# Designing a minibinder for PqqD

The target is coenzyme PQQ synthesis protein D (PqqD) from Novosphingobium. The site comprises a set of strands and the helices beside them, which a 94-residue binder meets with three helices and a short strand.

Target sequence: MGKLVQRAWGMLGSAQENSTLLLNVQAGRYHELNEVASRIWELLAQPIDEDDIVATLEAEYDVPAADCRDQVIAFLRELRERGMLEVV

Starting binder: SAEDDEERERRAAFRKENLEKKRKRIDAVFDEFFEQWKAELEKNGDPSGDVKRFKEAIEELKDAIFEQLRRGDDGDSMFTTVDVRDFMRALLKQ

Predicted starting complex, target first:
Amino acid sequence: MGKLVQRAWGMLGSAQENSTLLLNVQAGRYHELNEVASRIWELLAQPIDEDDIVATLEAEYDVPAADCRDQVIAFLRELRERGMLEVV
Amino acid sequence: SAEDDEERERRAAFRKENLEKKRKRIDAVFDEFFEQWKAELEKNGDPSGDVKRFKEAIEELKDAIFEQLRRGDDGDSMFTTVDVRDFMRALLKQ
């Protein structure tokens, strides 16, 4: 089983119809997440592994699996680098 | 040609409309951020939690974010980040 991850606490957030807007007060960063990134952010509200994120997006969107996984990996790396992701 | 100029004007109008929509979203969401942040300050018992000063700082922050997004309009990025450390640092030092 892969490692479980979840979103870090401490973000101010506003969910919009096709995006999510986040303010990380401690880091001094404002973020805009597009529609797909917003869905991943919602999935990270509870512990989940990378494979389950990819499977969920593949079921919800009509995209090739390799492209989907590459985007998930890149997004999770960005979150981890900015302290927005926790390993459970 | 007039057709090229008209196409240029149409693209500029579309871009302007998209930027105005983005500004309206930023304004609306910062009302939510303000309430969340205010509640956090009240939990921590911060005696320097000057609501008026915070509201003024928030307006400057919104303007700074919008200007960075306007200049860097790249549309399709999954994850757009604006550095606001200077504004947050000034806000939190009180």

All structures and binding changes here are predicted by computation, and none is confirmed by measurement. Each design edits the best binder so far, called the parent, and is compared with it.

## The binder's strand and first helix

The first design is Lys21Asn + Thr81Ser. Lys21, in helix 1, has no steady target contact. Thr81, in the strand, packs against target Arg29, His31 and Arg82 and hydrogen-bonds to His31. Is it true that the pair would impair recognition? Not true: predicted recognition improves, and both edits are carried forward. Ser81 keeps the hydrogen bond without the packing, while Asn21 makes no steady contact. The hydroxyl may matter more than threonine's methyl, but neither edit can be credited alone.

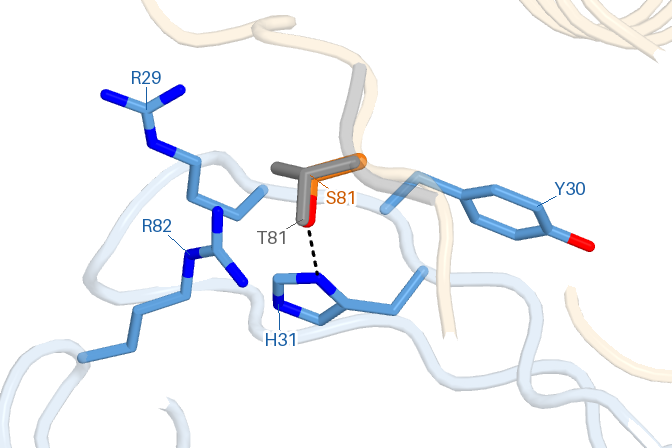
Thr81Ser beside target Arg29, His31 and Arg82, with the old side chain gray, the new one orange and target residues blue. Here and below, any dashes link polar atoms that lie close in one sampled model; the text follows the consensus of the predictions, so the two can differ.

Ile26, in helix 1, only grazes target Leu21 and Tyr30. Which way does Ile26Lys shift affinity? Downward: predicted affinity drops, and the parent stays. The complex has no reliable pose, so its contacts are unknown. A charge may be poorly tolerated beside these largely nonpolar side chains.

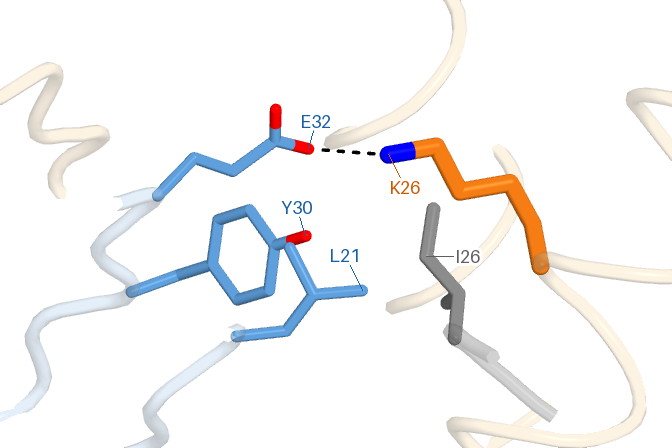
Ile26Lys with target Leu21, Tyr30 and Glu32.

Phe79, in the strand, rests against target Leu33, Phe75, Glu78 and Arg82. Is Phe79Ile affinity-enhancing, affinity-reducing or neutral? It is predicted to be enhancing, and joins the parent. Ile79 gives up target Glu78, keeps the other partners and adds His31 and Met84. A branched hydrocarbon suits a strand and seems to fit this mostly hydrophobic pocket well.

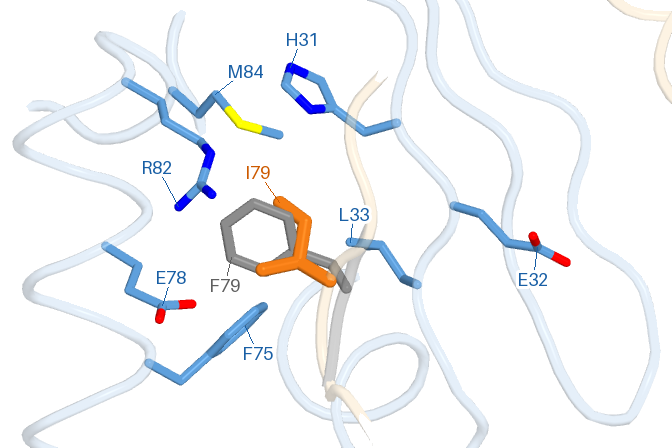
Phe79Ile among target His31, Leu33, Phe75, Arg82 and Met84.

Next is Phe33Asn + Ser81Asn. Phe33, in helix 1, covers target Leu12, Leu23 and Val25, while Ser81 now hydrogen-bonds to target His31 and Arg82. Is this an improvement? No, it is a predicted regression, and is dropped. Asn33 merely brushes target Gly13 and Ser14, and Asn81 keeps only the hydrogen bond to Arg82. Uncovering the hydrophobic patch and losing the bond to His31 could each contribute.

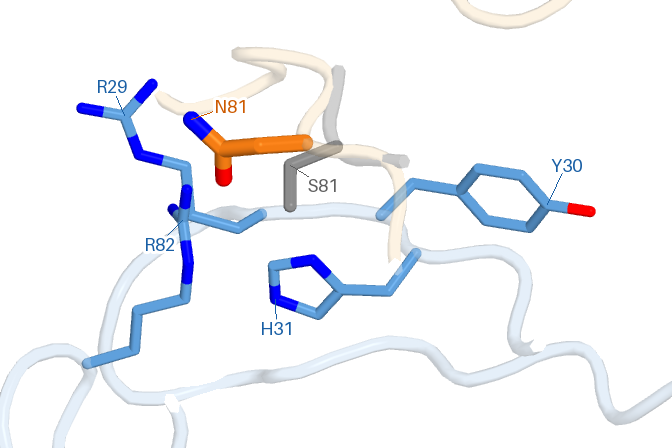
Ser81Asn beside target His31 and Arg82.

## The target's strands and the adjoining pocket

In Arg25Met + Met88Phe, the old Arg25 of helix 1 lies against target Gln16 and Leu21 and hydrogen-bonds to Ser19. Met88, in helix 3, touches target Val25. What is the effect on binding? The prediction is favourable, and both edits are kept. Met25 retains the packing without the hydrogen bond, and Phe88 reaches target Leu23 as well as Val25. Better cover of nonpolar surface is a plausible reason, though each edit's share is unknown.

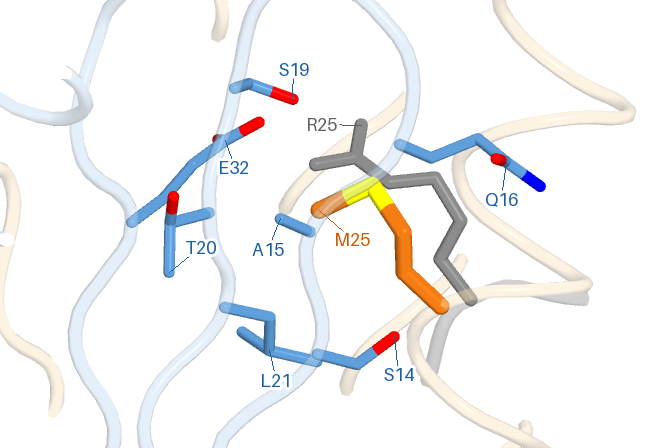
Arg25Met near target Gln16, Ser19 and Leu21.

Phe30Leu + Thr80Val alters a helix 1 residue with no steady target contact in this parent, and a strand residue whose backbone pairs with target Glu32. Does it strengthen binding? No, modelled binding gets weaker, so the parent stands. Leu30 skims target Leu23, Val80 keeps the backbone bond, and binder Val84 loses touch with target Tyr30. These small changes do not clearly explain the result.

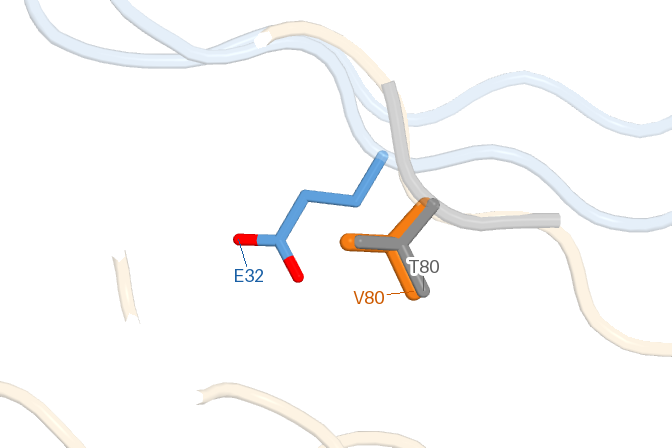
Thr80Val beside target Glu32.

Ile79 now contacts target His31, Leu33, Phe75, Glu78, Arg82 and Met84. Would Ile79Tyr impair recognition? No, predicted recognition stays about steady, and isoleucine is retained. Tyr79 packs against the first four and hydrogen-bonds to Arg82, but loses Met84. The pocket apparently has room for a ring, and the new bond may offset the lost packing.

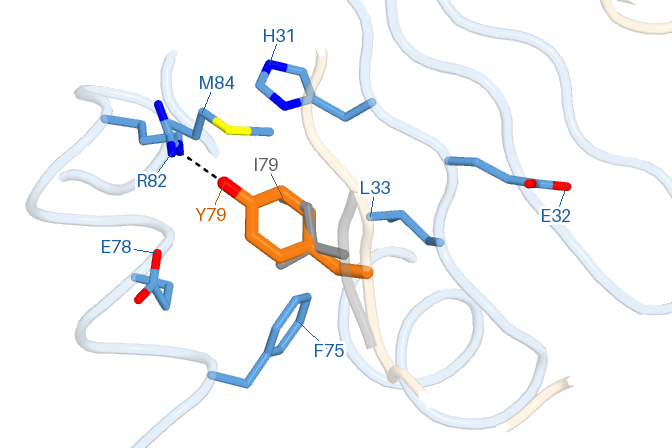
Ile79Tyr among target His31, Leu33, Phe75, Glu78 and Arg82.

## Around target Gly28 to Asn34

In Gln68Asp + Arg85Lys, Gln68 of helix 2 starts out barely reaching target Tyr30. Arg85, in helix 3, packs against target Gly28, bonds to its backbone and sits near the like-charged Arg29. In which direction does affinity move? Upward, by prediction, and the pair enters the parent. Asp68 hydrogen-bonds to target Tyr30, while Lys85 keeps both the backbone bond and the nearby like charge. A carboxylate is a good acceptor for a tyrosine hydroxyl, which may explain the gain, although Gln68Asp is not tested alone.

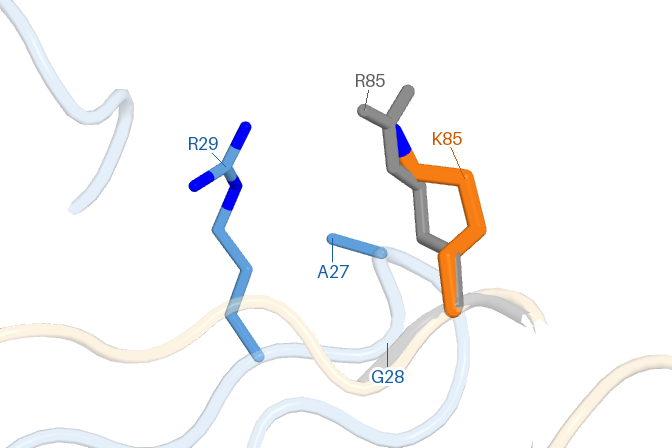
Arg85Lys near target Gly28 and Arg29.

Glu32Asn + Ile65Ser replaces a helix 1 residue that leans on target Leu12 and a helix 2 residue that leans on target Tyr30. Does it enhance affinity, reduce it or leave it alone? It reduces predicted affinity greatly and is discarded. No dependable pose emerges. Both replacements are shorter and polar, so lost packing is a possible cause.

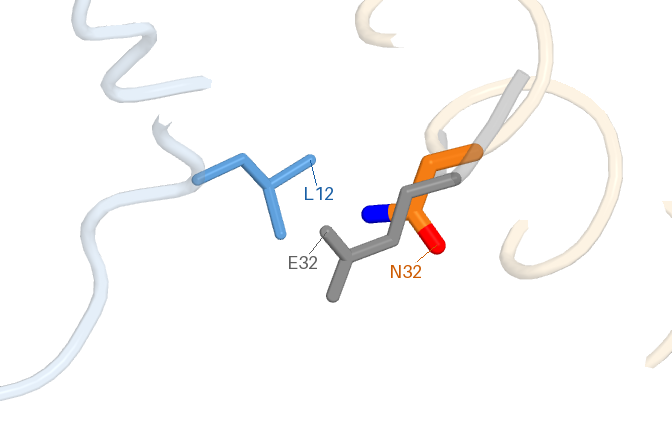
Glu32Asn near target Leu12, with the variant laid onto the parent's pose.

Ile65Val shortens that same contact with target Tyr30 by one carbon. Does it improve binding? No, predicted binding is neither better nor worse, and Ile65 stays. Valine still packs against the ring, suggesting that a slightly smaller hydrophobic side chain is enough.

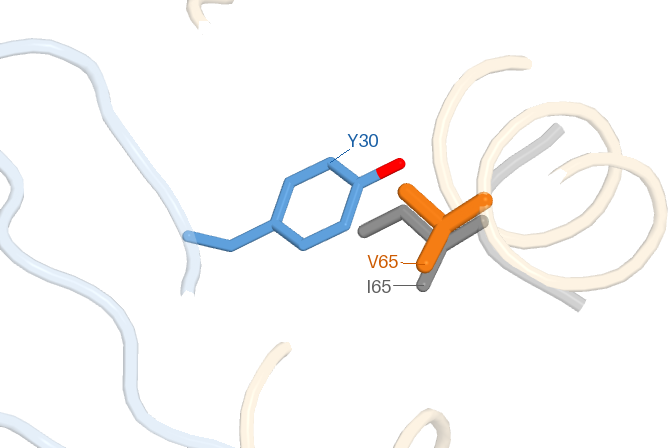
Ile65Val against target Tyr30.

Next comes Leu69Met + Met78Pro. Leu69, in helix 2, touches target Glu32. Met78, in the loop before the strand, bonds to the backbone of target Asn34 and packs against Asn34, Val36, Ala37 and Phe75. How does binding respond? Unfavourably in the model, and the parent is kept. Met69 adds a contact with target Tyr30. Pro78 holds the backbone bond but packs only against Phe75, so the loss of methionine's reach is a likely contributor.

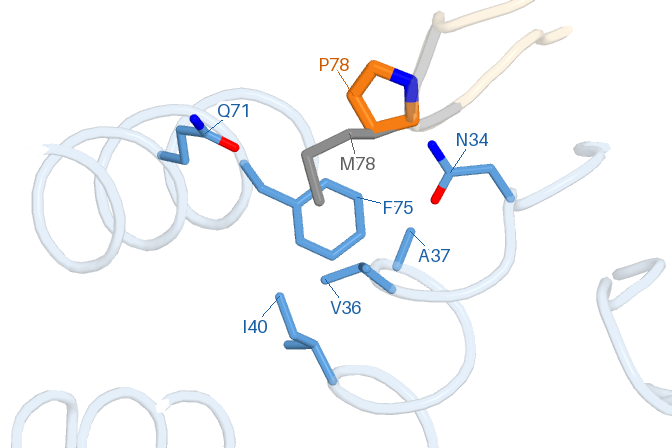
Met78Pro near target Asn34, Val36, Ala37 and Phe75.

Leu69Val + Thr80Ile edits two neighbours of target Glu32: Leu69 packs against it and Thr80 pairs with its backbone. Does binding strengthen? No, it is predicted to weaken, and neither edit is kept. Ile80 preserves the backbone bond, but Val69 has no steady contact, and the salt bridge from binder Lys22 to target Glu32 disappears. This acidic residue may prefer the original surroundings, though the two edits cannot be separated.

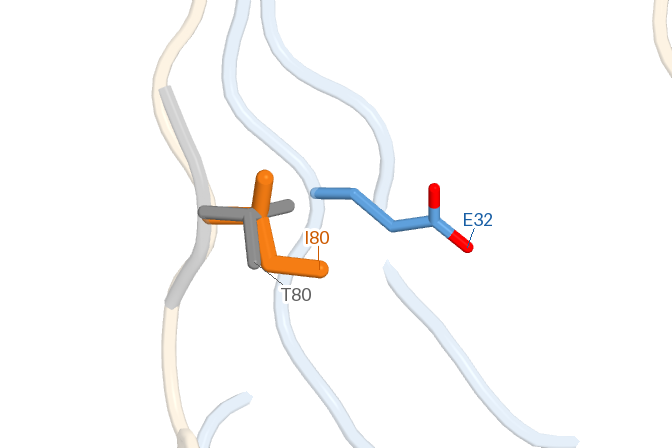
Thr80Ile beside target Glu32.

Ser81 packs against target His31 and hydrogen-bonds to both His31 and Arg82. True or false: Ser81Ile would impair recognition? True, predicted recognition is severely impaired, and serine stays. Ile81 touches both residues but can hydrogen-bond to neither with its side chain, and binder Ile79 loses contact with target Arg82. This polar spot appears to need a small hydrogen-bonding partner.

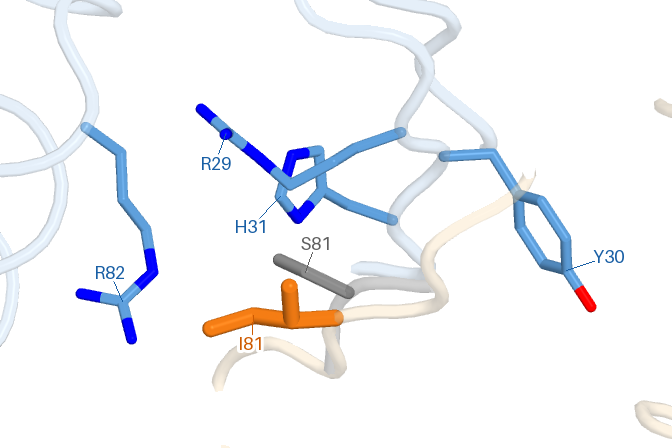
Ser81Ile beside target His31 and Arg82.

## The binder's helices

Val29Ser + Glu32Gln changes two residues of helix 1. Val29 nestles against target Gly13, Ser14, Leu21 and Leu23, and binder Glu32 touches target Leu12. Which way does affinity go? Downward, in the prediction, so the parent remains. Ser29 keeps only target Leu21, while Gln32 leaves Leu12 to pack against and hydrogen-bond to Ser14. The new bond probably fails to make up for the lost hydrophobic packing.

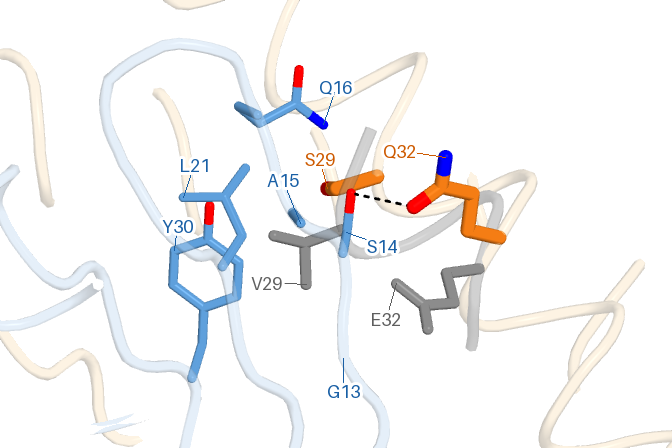
Val29Ser + Glu32Gln near target Gly13, Ser14 and Leu21, with the old binder laid onto the new pose.

Asn18, in helix 1, has no steady target contact. Is Asn18Arg enhancing, reducing or neutral for affinity? It is predicted to be neutral and is not adopted. Arg18 finds no steady partner either, which probably explains the indifference.

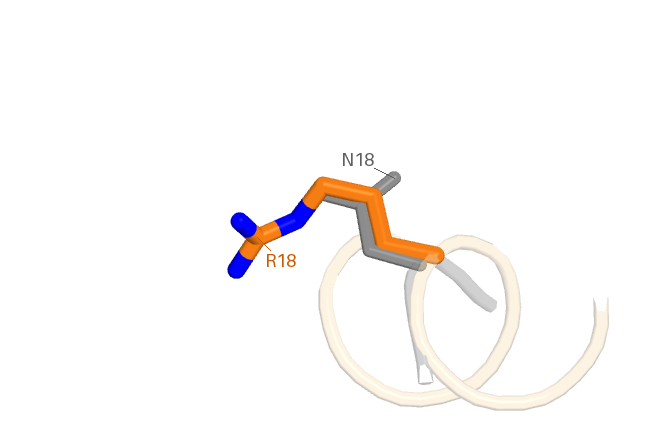
Asn18Arg, with no target residue close enough to be drawn.

In Ile65Gln + Leu92Pro, the old Ile65 packs against target Tyr30, and Leu92, late in helix 3, just grazes target Val25. Is the design an improvement? No, it is a large predicted regression, and is set aside. Gln65 hardly reaches the tyrosine, and Pro92 has no steady contact. A polar group may cover the ring poorly, and proline may disturb the helix.

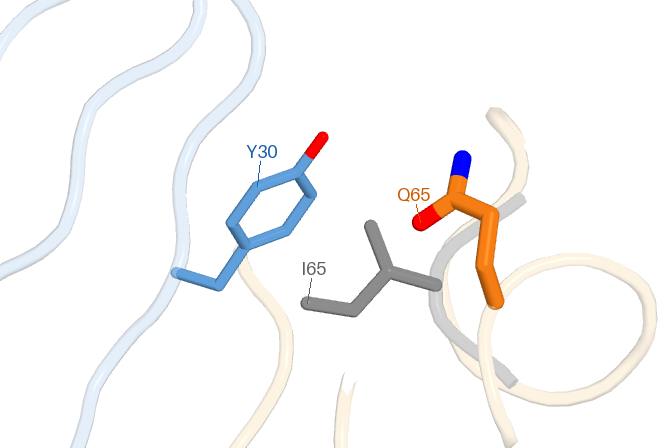
Ile65Gln beside target Tyr30.

Phe14Glu + Ile26Ala alters helix 1 at Phe14, which has no steady target contact, and Ile26, which now packs against target Leu21. What is the effect on binding? It is predicted to be strongly unfavourable, and the parent is unchanged. Neither new residue holds a target contact, and binder Lys22 loses its salt bridge to target Glu32. Removing two large hydrophobic side chains may loosen the binder's own fold as well as the interface.

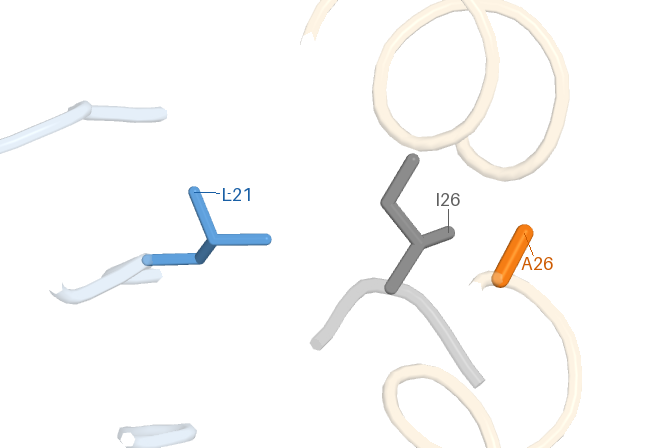
Ile26Ala beside target Leu21.

## The whole interface

The best design carries Lys21Asn + Arg25Met + Gln68Asp + Phe79Ile + Thr81Ser + Arg85Lys + Met88Phe. Its predicted binding is far better than the starting binder's, and its interface is modelled with confidence.

Final binder: SAEDDEERERRAAFRKENLENKRKMIDAVFDEFFEQWKAELEKNGDPSGDVKRFKEAIEELKDAIFEDLRRGDDGDSMITSVDVKDFFRALLKQ

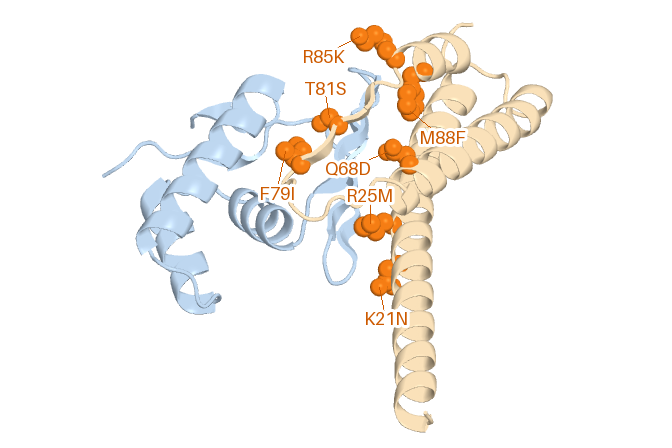
The final complex, with the target pale blue, the binder pale orange and side chains that differ from the start shown as orange spheres.

The predictions favor a binder whose residues 78, 80, 82, 84 and 85 make backbone hydrogen bonds along target Asn34, Glu32, Tyr30 and Gly28. Along this stretch, they favor a long methionine at 78 against the target's helices, isoleucine or tyrosine at 79 in the pocket by target Leu33 and Phe75, and serine at 81 bonding to target His31 and Arg82.

From the helices, they favor hydrophobic side chains at binder positions 25, 26, 29, 33 and 88, covering target Leu12, Leu21, Leu23 and Val25. Target Tyr30 is well served by isoleucine or valine at 65 and aspartate at 68. Binder Leu69 and Lys22 meet target Glu32 with packing and a salt bridge.

The clearest things to avoid, each tested alone, are isoleucine at 81 and lysine at 26. Paired edits also caution against polar residues at 29, 33 and 65, alanine at 26, proline at 78 or 92, and hydrophobic replacements for Thr80, though in each case the accompanying edit may be responsible.